# Side-chain replacements in a minibinder against an Aureimonas ASCH domain protein

The starting design was a 68-residue helical minibinder whose second and third helices lay mostly against loops of its target, an ASCH domain-containing protein from an unclassified Aureimonas. Every structure and binding outcome here was computed, not measured.

Target: MKPVPPKSLVVRSPWVELLMTGEKTWELRTKPTNVRGAVGLIRAGSGLIVGEAKLVDVVGPLDEGSLRSAKNLHRADDIEAIVRNRWLYGWVFEGARCYVEAVRYRHPPGAVVWVRTEPSP

Starting binder: QSKWSAEELLYWFGEVAKESKDPDKAERLLEYLLEVIQNIPYYEKDNRGMSPEQFVKAVYNNVDEEDQ

Folding the sequences together gives this model.
């Protein structure tokens, strides 16, 4: 079995669940990223890595029209809230999967978006 | 059930940014402010046992420049 990816992204529910099923492929964020490849998916607040996906691209900044056209990709309904919060970059994921058993990790002090992950006992 | 207050977090984000000798790092710290304030319970759970002051100082020390 391959180890957990060395970097993991903190994602709030229900968005992390939608990513893991592949129903959502665009995770909306305030900034672009240069991170690419396999990324663990952490359910925010849980202490658990719950799955992984491949970060393949970043799109944006998105305007309101692009956000409306891409609802089937980002799965958020409230476009006005997206614009208000400036979530105008879509981090594009492929190949998402939910782990059969979630992996406990140590949350590094002060990590907010990215976690350099190592499994915890 | 959150024990952290938005007011105390805001205070510490401001204080740590003001005391920083690195303006770019201070700016990156402040970019986390809105996310944290809007979602306090998640960050408190992930940082169990830390005060708002300790958390904000930890965020400052952990600002990930590799997320360029």
């Amino acid at each position: 079995m391959k180890p957990v990816p060395p970097k993991s992204l903190v994602v709030r529910s229900p968005w992390v669940e939608l990513l893991m099923t592949g129903e959502k492929t665009w995770e909306l964020r305030t900034k672009p990223t240069n991170v690419r490849g396999a990324v663990g998916l952490i359910r925010a607040g849980s202490g658990l890595i719950v799955g992984e996906a491949k970060l393949v691209d970043v799109v944006g900044p998105l305007d309101e029209g692009s956000l409306r056209s891409a609802k089937n990709l980002h799965r958020a309904d409230d476009i006005e809230a997206i614009v208000r919060n400036r979530w105008l970059y879509g981090w594009v994921f492929e190949g998402a999967r939910c782990y059969v058993e979630a992996v406990r990790y140590r949350h590094p002090p002060g990590a907010v978006v990215w976690v350099r992950t190592e499994p915890s006992p | 059930q959150s024990k952290w207050s938005a007011e105390e977090l805001l205070y510490w984000f401001g204080e740590v940014a003001k005391e920083s000798k690195d303006p770019d790092k201070a700016e990156r710290l402040l970019e986390y402010l809105l996310e944290v304030i809007q979602n306090i319970p998640y960050y408190e759970k992930d940082n169990r046992g830390m005060s708002p002051e300790q958390f904000v100082k930890a965020v400052y020390n952990n600002v990930d420049e590799e997320d360029q």

Helix 2 formed salt bridges to target Lys31 and Arg12 and ended against target Gly45 and His107. Helix 3 covered the target loop from Pro109 to Val112.

## Round 1

Helix 3 took three replacements: alanine 58 to arginine, valine 59 to isoleucine and aspartate 64 to methionine. Ala58 had rested on target Pro109 and Val59 on target Gly110 and Val112; Asp64 had no lasting partner.

Applied to the incumbent, here the starting design, the set was predicted to disfavor binding. Arg58 and Ile59 kept the same partners, while binder Asn62 left target Gly110. The larger side chains may have fitted less well, but none was tested alone.

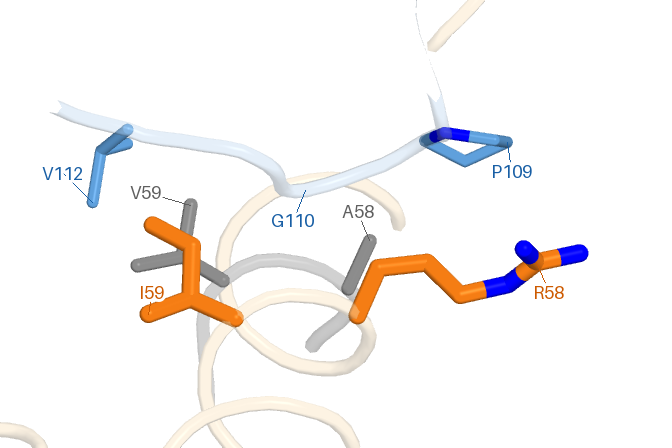
Valine 59 to isoleucine and alanine 58 to arginine beside target Pro109, Gly110 and Val112, with old side chains gray, new ones orange and target residues blue. Here and below, any dashes link polar atoms that lie close in one sampled model; the description keeps to bonds found in a majority of the models.

## Round 2

The replacement was aspartate 46 to tyrosine, in helix 2. The aspartate had sat against target Gly45 and His107, hydrogen-bonding to the glycine's backbone.

Predicted affinity fell sharply versus the incumbent, and no reliable pose emerged. A bulky ring probably could not reproduce the short carboxylate's backbone bond.

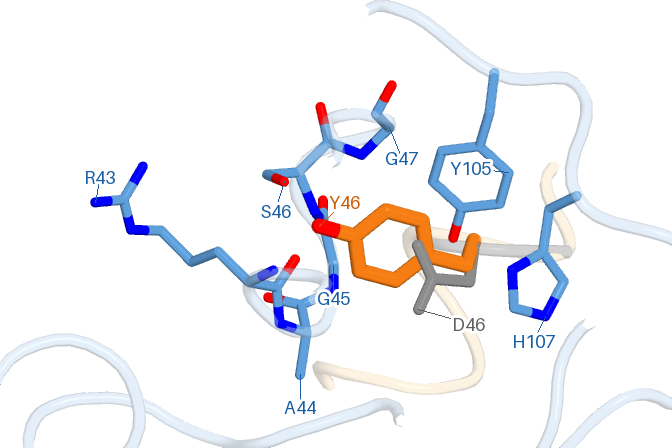
Aspartate 46 to tyrosine, overlaid on the earlier pose near target Gly45 and His107.

## Round 3

Next came asparagine 39 to aspartate, in helix 2, where the amide had touched and hydrogen-bonded to target Arg12.

This variant was predicted to bind about as tightly as the incumbent, which stayed. Asp39 formed a salt bridge with that arginine, apparently an even trade for the neutral bond.

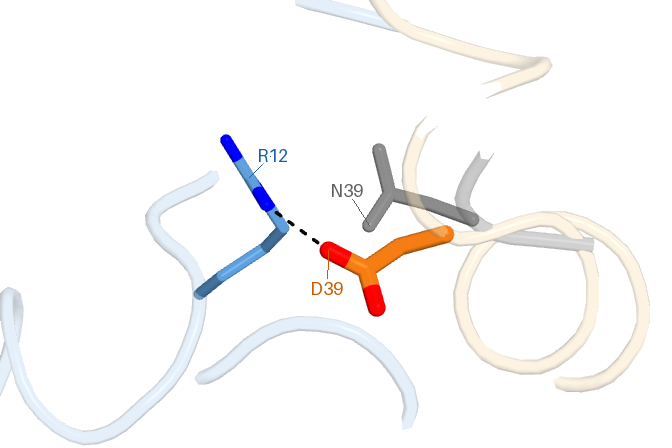
Asparagine 39 to aspartate beside target Arg12.

## Round 4

Changing asparagine 62 to glutamine lengthened a helix 3 side chain that had leaned on target Gly110.

The replacement was computed to be binding-neutral and was not kept. Gln62 only grazed the loop, though new contacts elsewhere, including binder Glu66 against target Trp114, may have compensated.

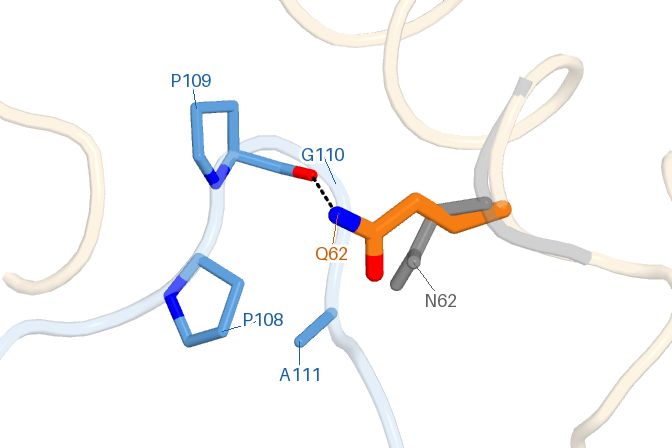
Asparagine 62 to glutamine beside target Pro108 through Ala111.

## Round 5

This round combined tyrosine 42 to phenylalanine, asparagine 47 to leucine and phenylalanine 55 to histidine. Tyr42 in helix 2 had lain against target Arg12 and Ala44. Asn47 in the following loop had skimmed target His107 through Gly110, and Phe55 in helix 3 had brushed target Val112.

Modelled affinity dropped far below the incumbent's. The binder could not be placed with confidence, so no contacts identified the cause.

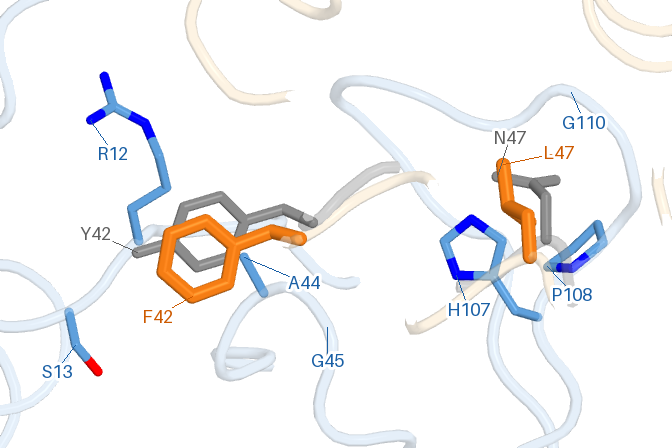
Tyrosine 42 to phenylalanine and asparagine 47 to leucine, overlaid on the earlier pose near target Arg12, Ala44 and His107.

## Round 6

The replacement glutamate 66 to glutamine removed a charge from helix 3, at a position with no persistent target contact.

The variant was predicted to bind more tightly and became the incumbent. Gln66 nestled against target Ala111 and Trp114 and hydrogen-bonded to the target backbone at Val112, Val113 and Trp114. An amide can donate hydrogen bonds to backbone carbonyls, which a carboxylate cannot, and that probably explained the gain. Nearby, binder Glu65 paired with target Arg116, and the backbone of binder Gln68 bonded to target Thr33 and Asn34.

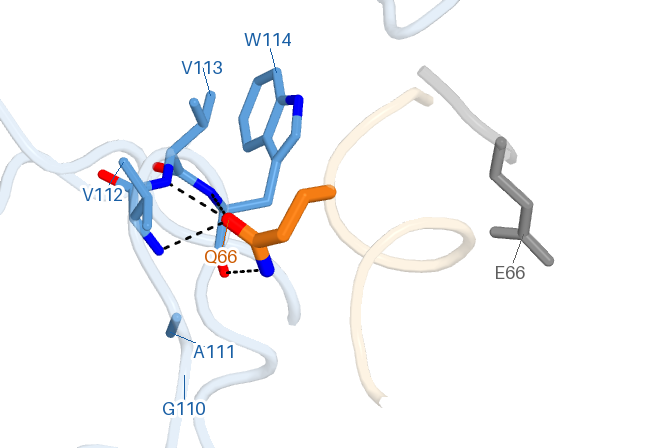
Glutamate 66 to glutamine beside target Gly110 through Trp114, with the old binder overlaid on the new pose.

## Round 7

Tyrosine 32 to phenylalanine in helix 2 came with alanine 58 to valine and glutamate 65 to aspartate in helix 3. Tyr32 had covered target Val112 and Val113, Ala58 had touched target Pro109, and Glu65 had bridged to target Arg116.

Together they were predicted to disfavor binding strongly. Phe32 and Val58 kept their partners, whereas the shorter Asp65 lost the salt bridge. These contacts did not readily explain so large a drop.

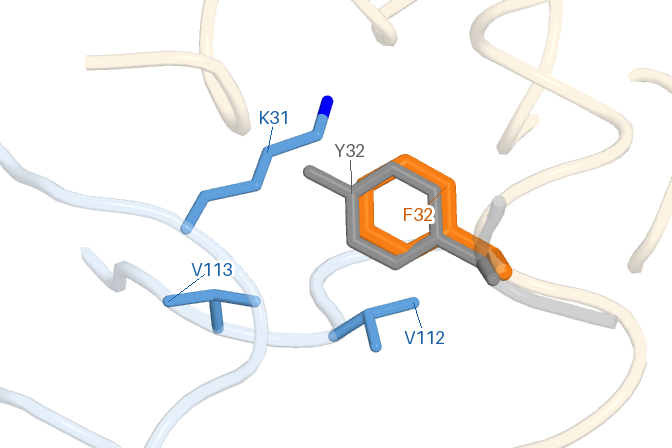
Tyrosine 32 to phenylalanine beside target Lys31, Val112 and Val113.

## Round 8

Proline 52 to alanine altered a helix 3 position that had made no stable contact with the target.

Predicted affinity was retained, and so was the incumbent. Ala52 also stayed off the interface, presumably why it mattered little.

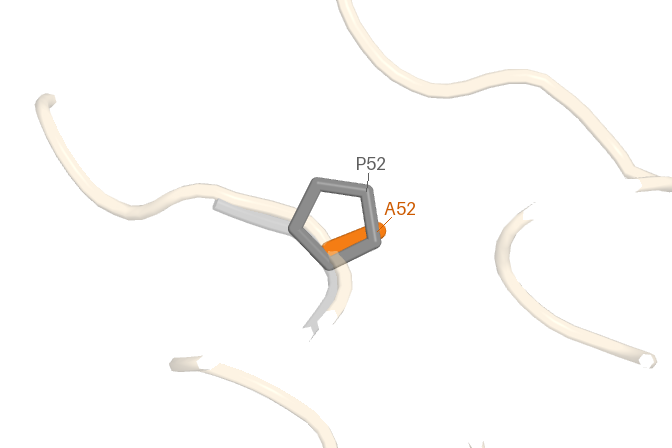
Proline 52 to alanine, with no target residue near enough to draw.

## Round 9

Glutamate 65 to asparagine replaced the helix 3 salt-bridge partner of target Arg116.

The variant was expected to bind about as tightly as the incumbent and was not adopted. Asn65 scarcely reached the arginine, while binder Asn62 gained a bond to the backbone of target Gly110. The bridge seemed dispensable, or easily compensated.

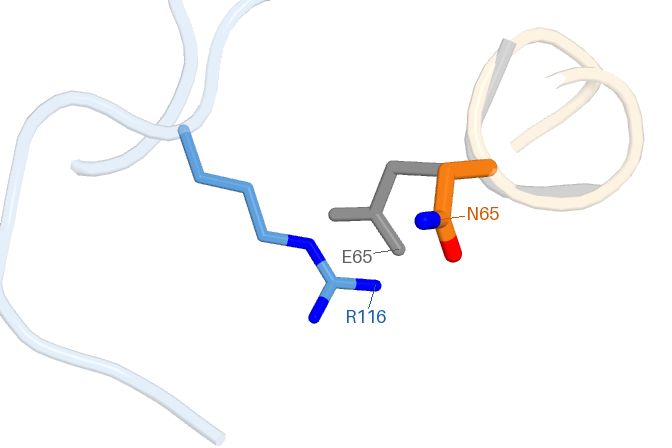
Glutamate 65 to asparagine beside target Arg116.

## Round 10

In helix 2, arginine 28 to isoleucine changed a residue in only glancing contact with target Lys31.

Applied to the incumbent, it was predicted to disfavor binding. Ile28 found no steady partner, and salt bridges vanished between binder Glu35 and target Arg12 and between binder Glu65 and target Arg116. The effect may have been indirect, since isoleucine suits helices less well than arginine.

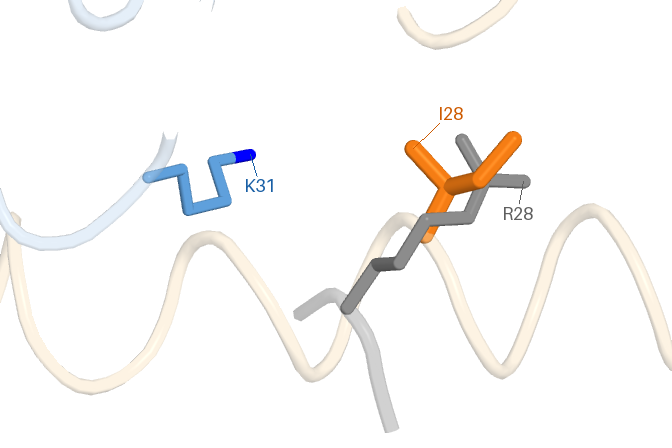
Arginine 28 to isoleucine beside target Lys31.

## Round 11

Asparagine 39 to aspartate and aspartate 46 to tyrosine returned, alongside glutamine 66 to methionine. On the target, the old residues had bonded respectively to Arg12, the Gly45 backbone and the backbone from Val112 to Trp114.

Computed affinity diminished greatly versus the incumbent. The binder shifted, leaving Asp39 hardly touching target Arg12, Tyr46 against target His107 alone, and Met66 along target Trp114 through Arg116. Losing backbone bonds at both 46 and 66 was a plausible cause.

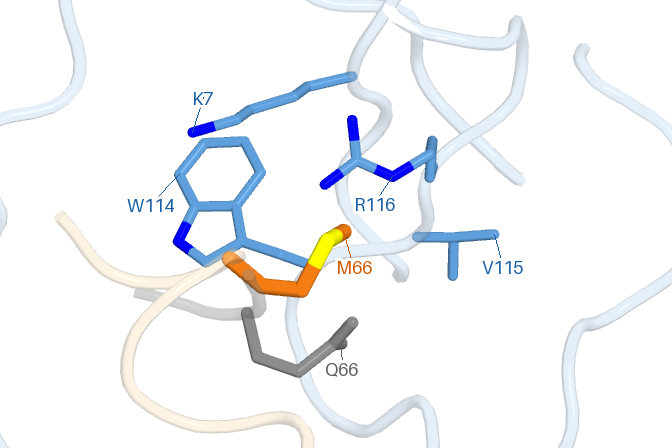
Glutamine 66 to methionine near target Lys7 and Trp114 through Arg116, with the old binder overlaid on the new pose.

## Round 12

Aspartate 46 to histidine put a smaller ring than tyrosine's where the carboxylate had met target Gly45 and His107.

This variant was predicted to bind far less tightly than the incumbent. His46 kept only the histidine contact, the pose moved, and helix 2 lost polar bonds to target Arg12. Both rings had now fared badly, suggesting a need for a compact hydrogen-bond acceptor.

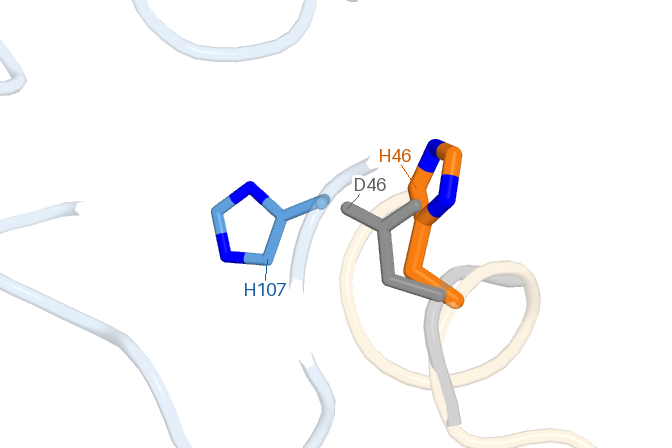
Aspartate 46 to histidine beside target His107, with the old binder overlaid on the new pose.

## Round 13

Glutamine 66 to methionine was now made alone, replacing the amide bonded to the target backbone from Val112 to Trp114.

The replacement disfavored binding in the prediction. Met66 lay against target Ala111 and Val112 without those bonds, and binder Gln68 lost its bonds to target Lys7, Thr33 and Asn34. Similar length apparently could not substitute for polarity.

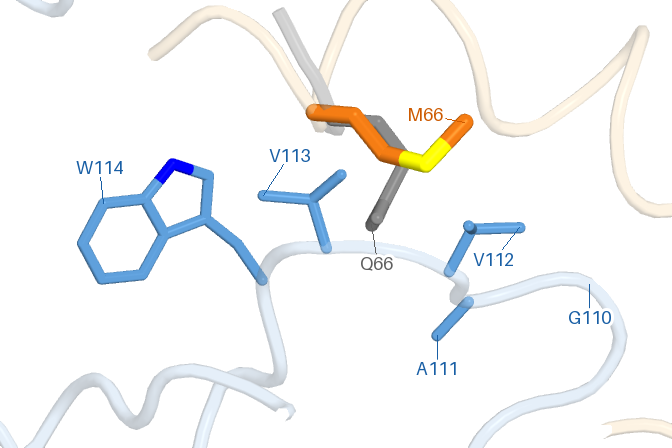
Glutamine 66 to methionine beside target Gly110 through Trp114.

## Round 14

Valine 59 to phenylalanine enlarged the helix 3 residue seated on target Gly110 and Val112.

Predicted affinity diminished versus the incumbent. Phe59 kept both partners, but target Val112 gained contact with binder Phe55 and lost binder Tyr32. The ring may have crowded this shared patch.

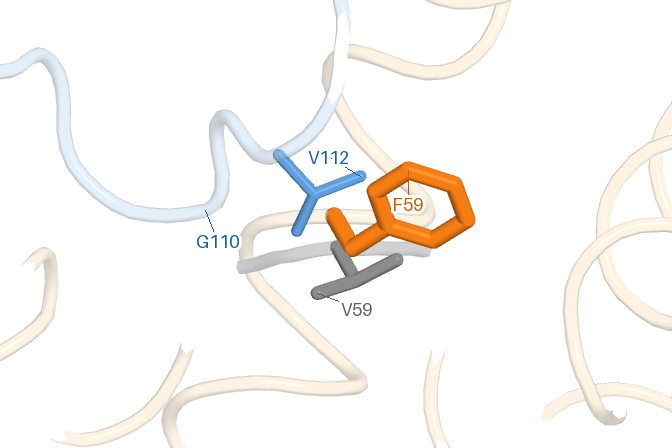
Valine 59 to phenylalanine beside target Gly110 and Val112.

## Round 15

Glutamine 66 to leucine put a branched hydrocarbon where the amide had engaged target Ala111 through Trp114.

The variant was modelled as binding much less tightly than the incumbent. Leu66 touched only target Trp114, and binder Gln68 again lost its hydrogen bonds. Like methionine, leucine cannot supply the amide's bonds, and its shorter, stiffer shape perhaps fitted worse still.

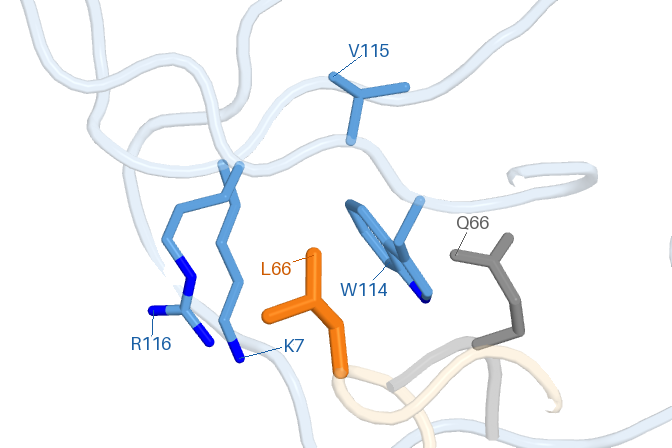
Glutamine 66 to leucine near target Lys7 and Trp114 through Arg116, with the old binder overlaid on the new pose.

## Round 16

Tyrosine 43 to isoleucine in helix 2 accompanied asparagine 47 to arginine and arginine 48 to proline in the adjoining loop. Tyr43 had rested on target Val112, Asn47 had skimmed target His107 through Gly110, and Arg48 had lacked a regular partner.

Applied to the incumbent, the set was predicted to favor binding and was kept. Arg47 lay along target Pro109 and hydrogen-bonded to target His107 and the backbone of target Pro109 and Ala111. Ile43 and Pro48 made no lasting target contact. Elsewhere, binder Leu34 met target Thr30 and Arg86, binder Glu35 switched from target Arg12 to Arg29, and binder Glu65 lost its salt bridge. The new loop bonds may have helped, but the three replacements were never separated.

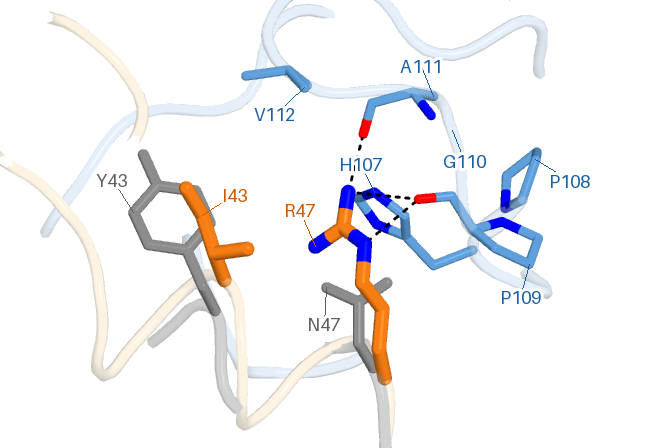
Asparagine 47 to arginine and tyrosine 43 to isoleucine beside target His107 through Val112.

## The resulting design

The best design carried Gln66 from round 6 and Ile43, Arg47 and Pro48 from round 16. It was predicted to bind far better than the start, with a confidently modelled interface.

Final binder: QSKWSAEELLYWFGEVAKESKDPDKAERLLEYLLEVIQNIPYIEKDRPGMSPEQFVKAVYNNVDEQDQ

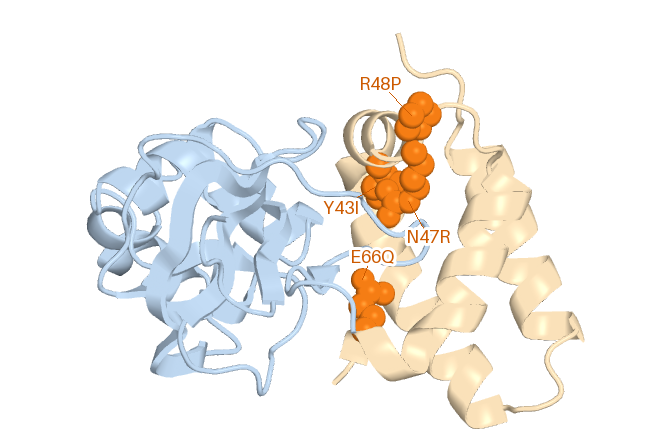
The final complex, with the target pale blue, the binder pale orange and side chains differing from the start as orange spheres.

## What the target wanted

The predictions favored polar side chains that hydrogen-bonded to the target's exposed backbone. The clearest cases were binder Asp46 at target Gly45 and binder Gln66, which finally bonded to target Gly110 and Val113. Binder Arg47 fitted the theme, though it was supported only together with Ile43 and Pro48.

Around these anchors, the favored binder kept compact Ala58 and Val59 on the target's Pro109 to Val112 loop, aromatic Tyr32 on target Val112, and Asn39 and Tyr42 at target Arg12. The predictions tolerated individual changes at binder positions 39, 52, 62 and 65. They argued against rings at 46, an acidic or hydrophobic residue at 66, phenylalanine at 59 and isoleucine at 28.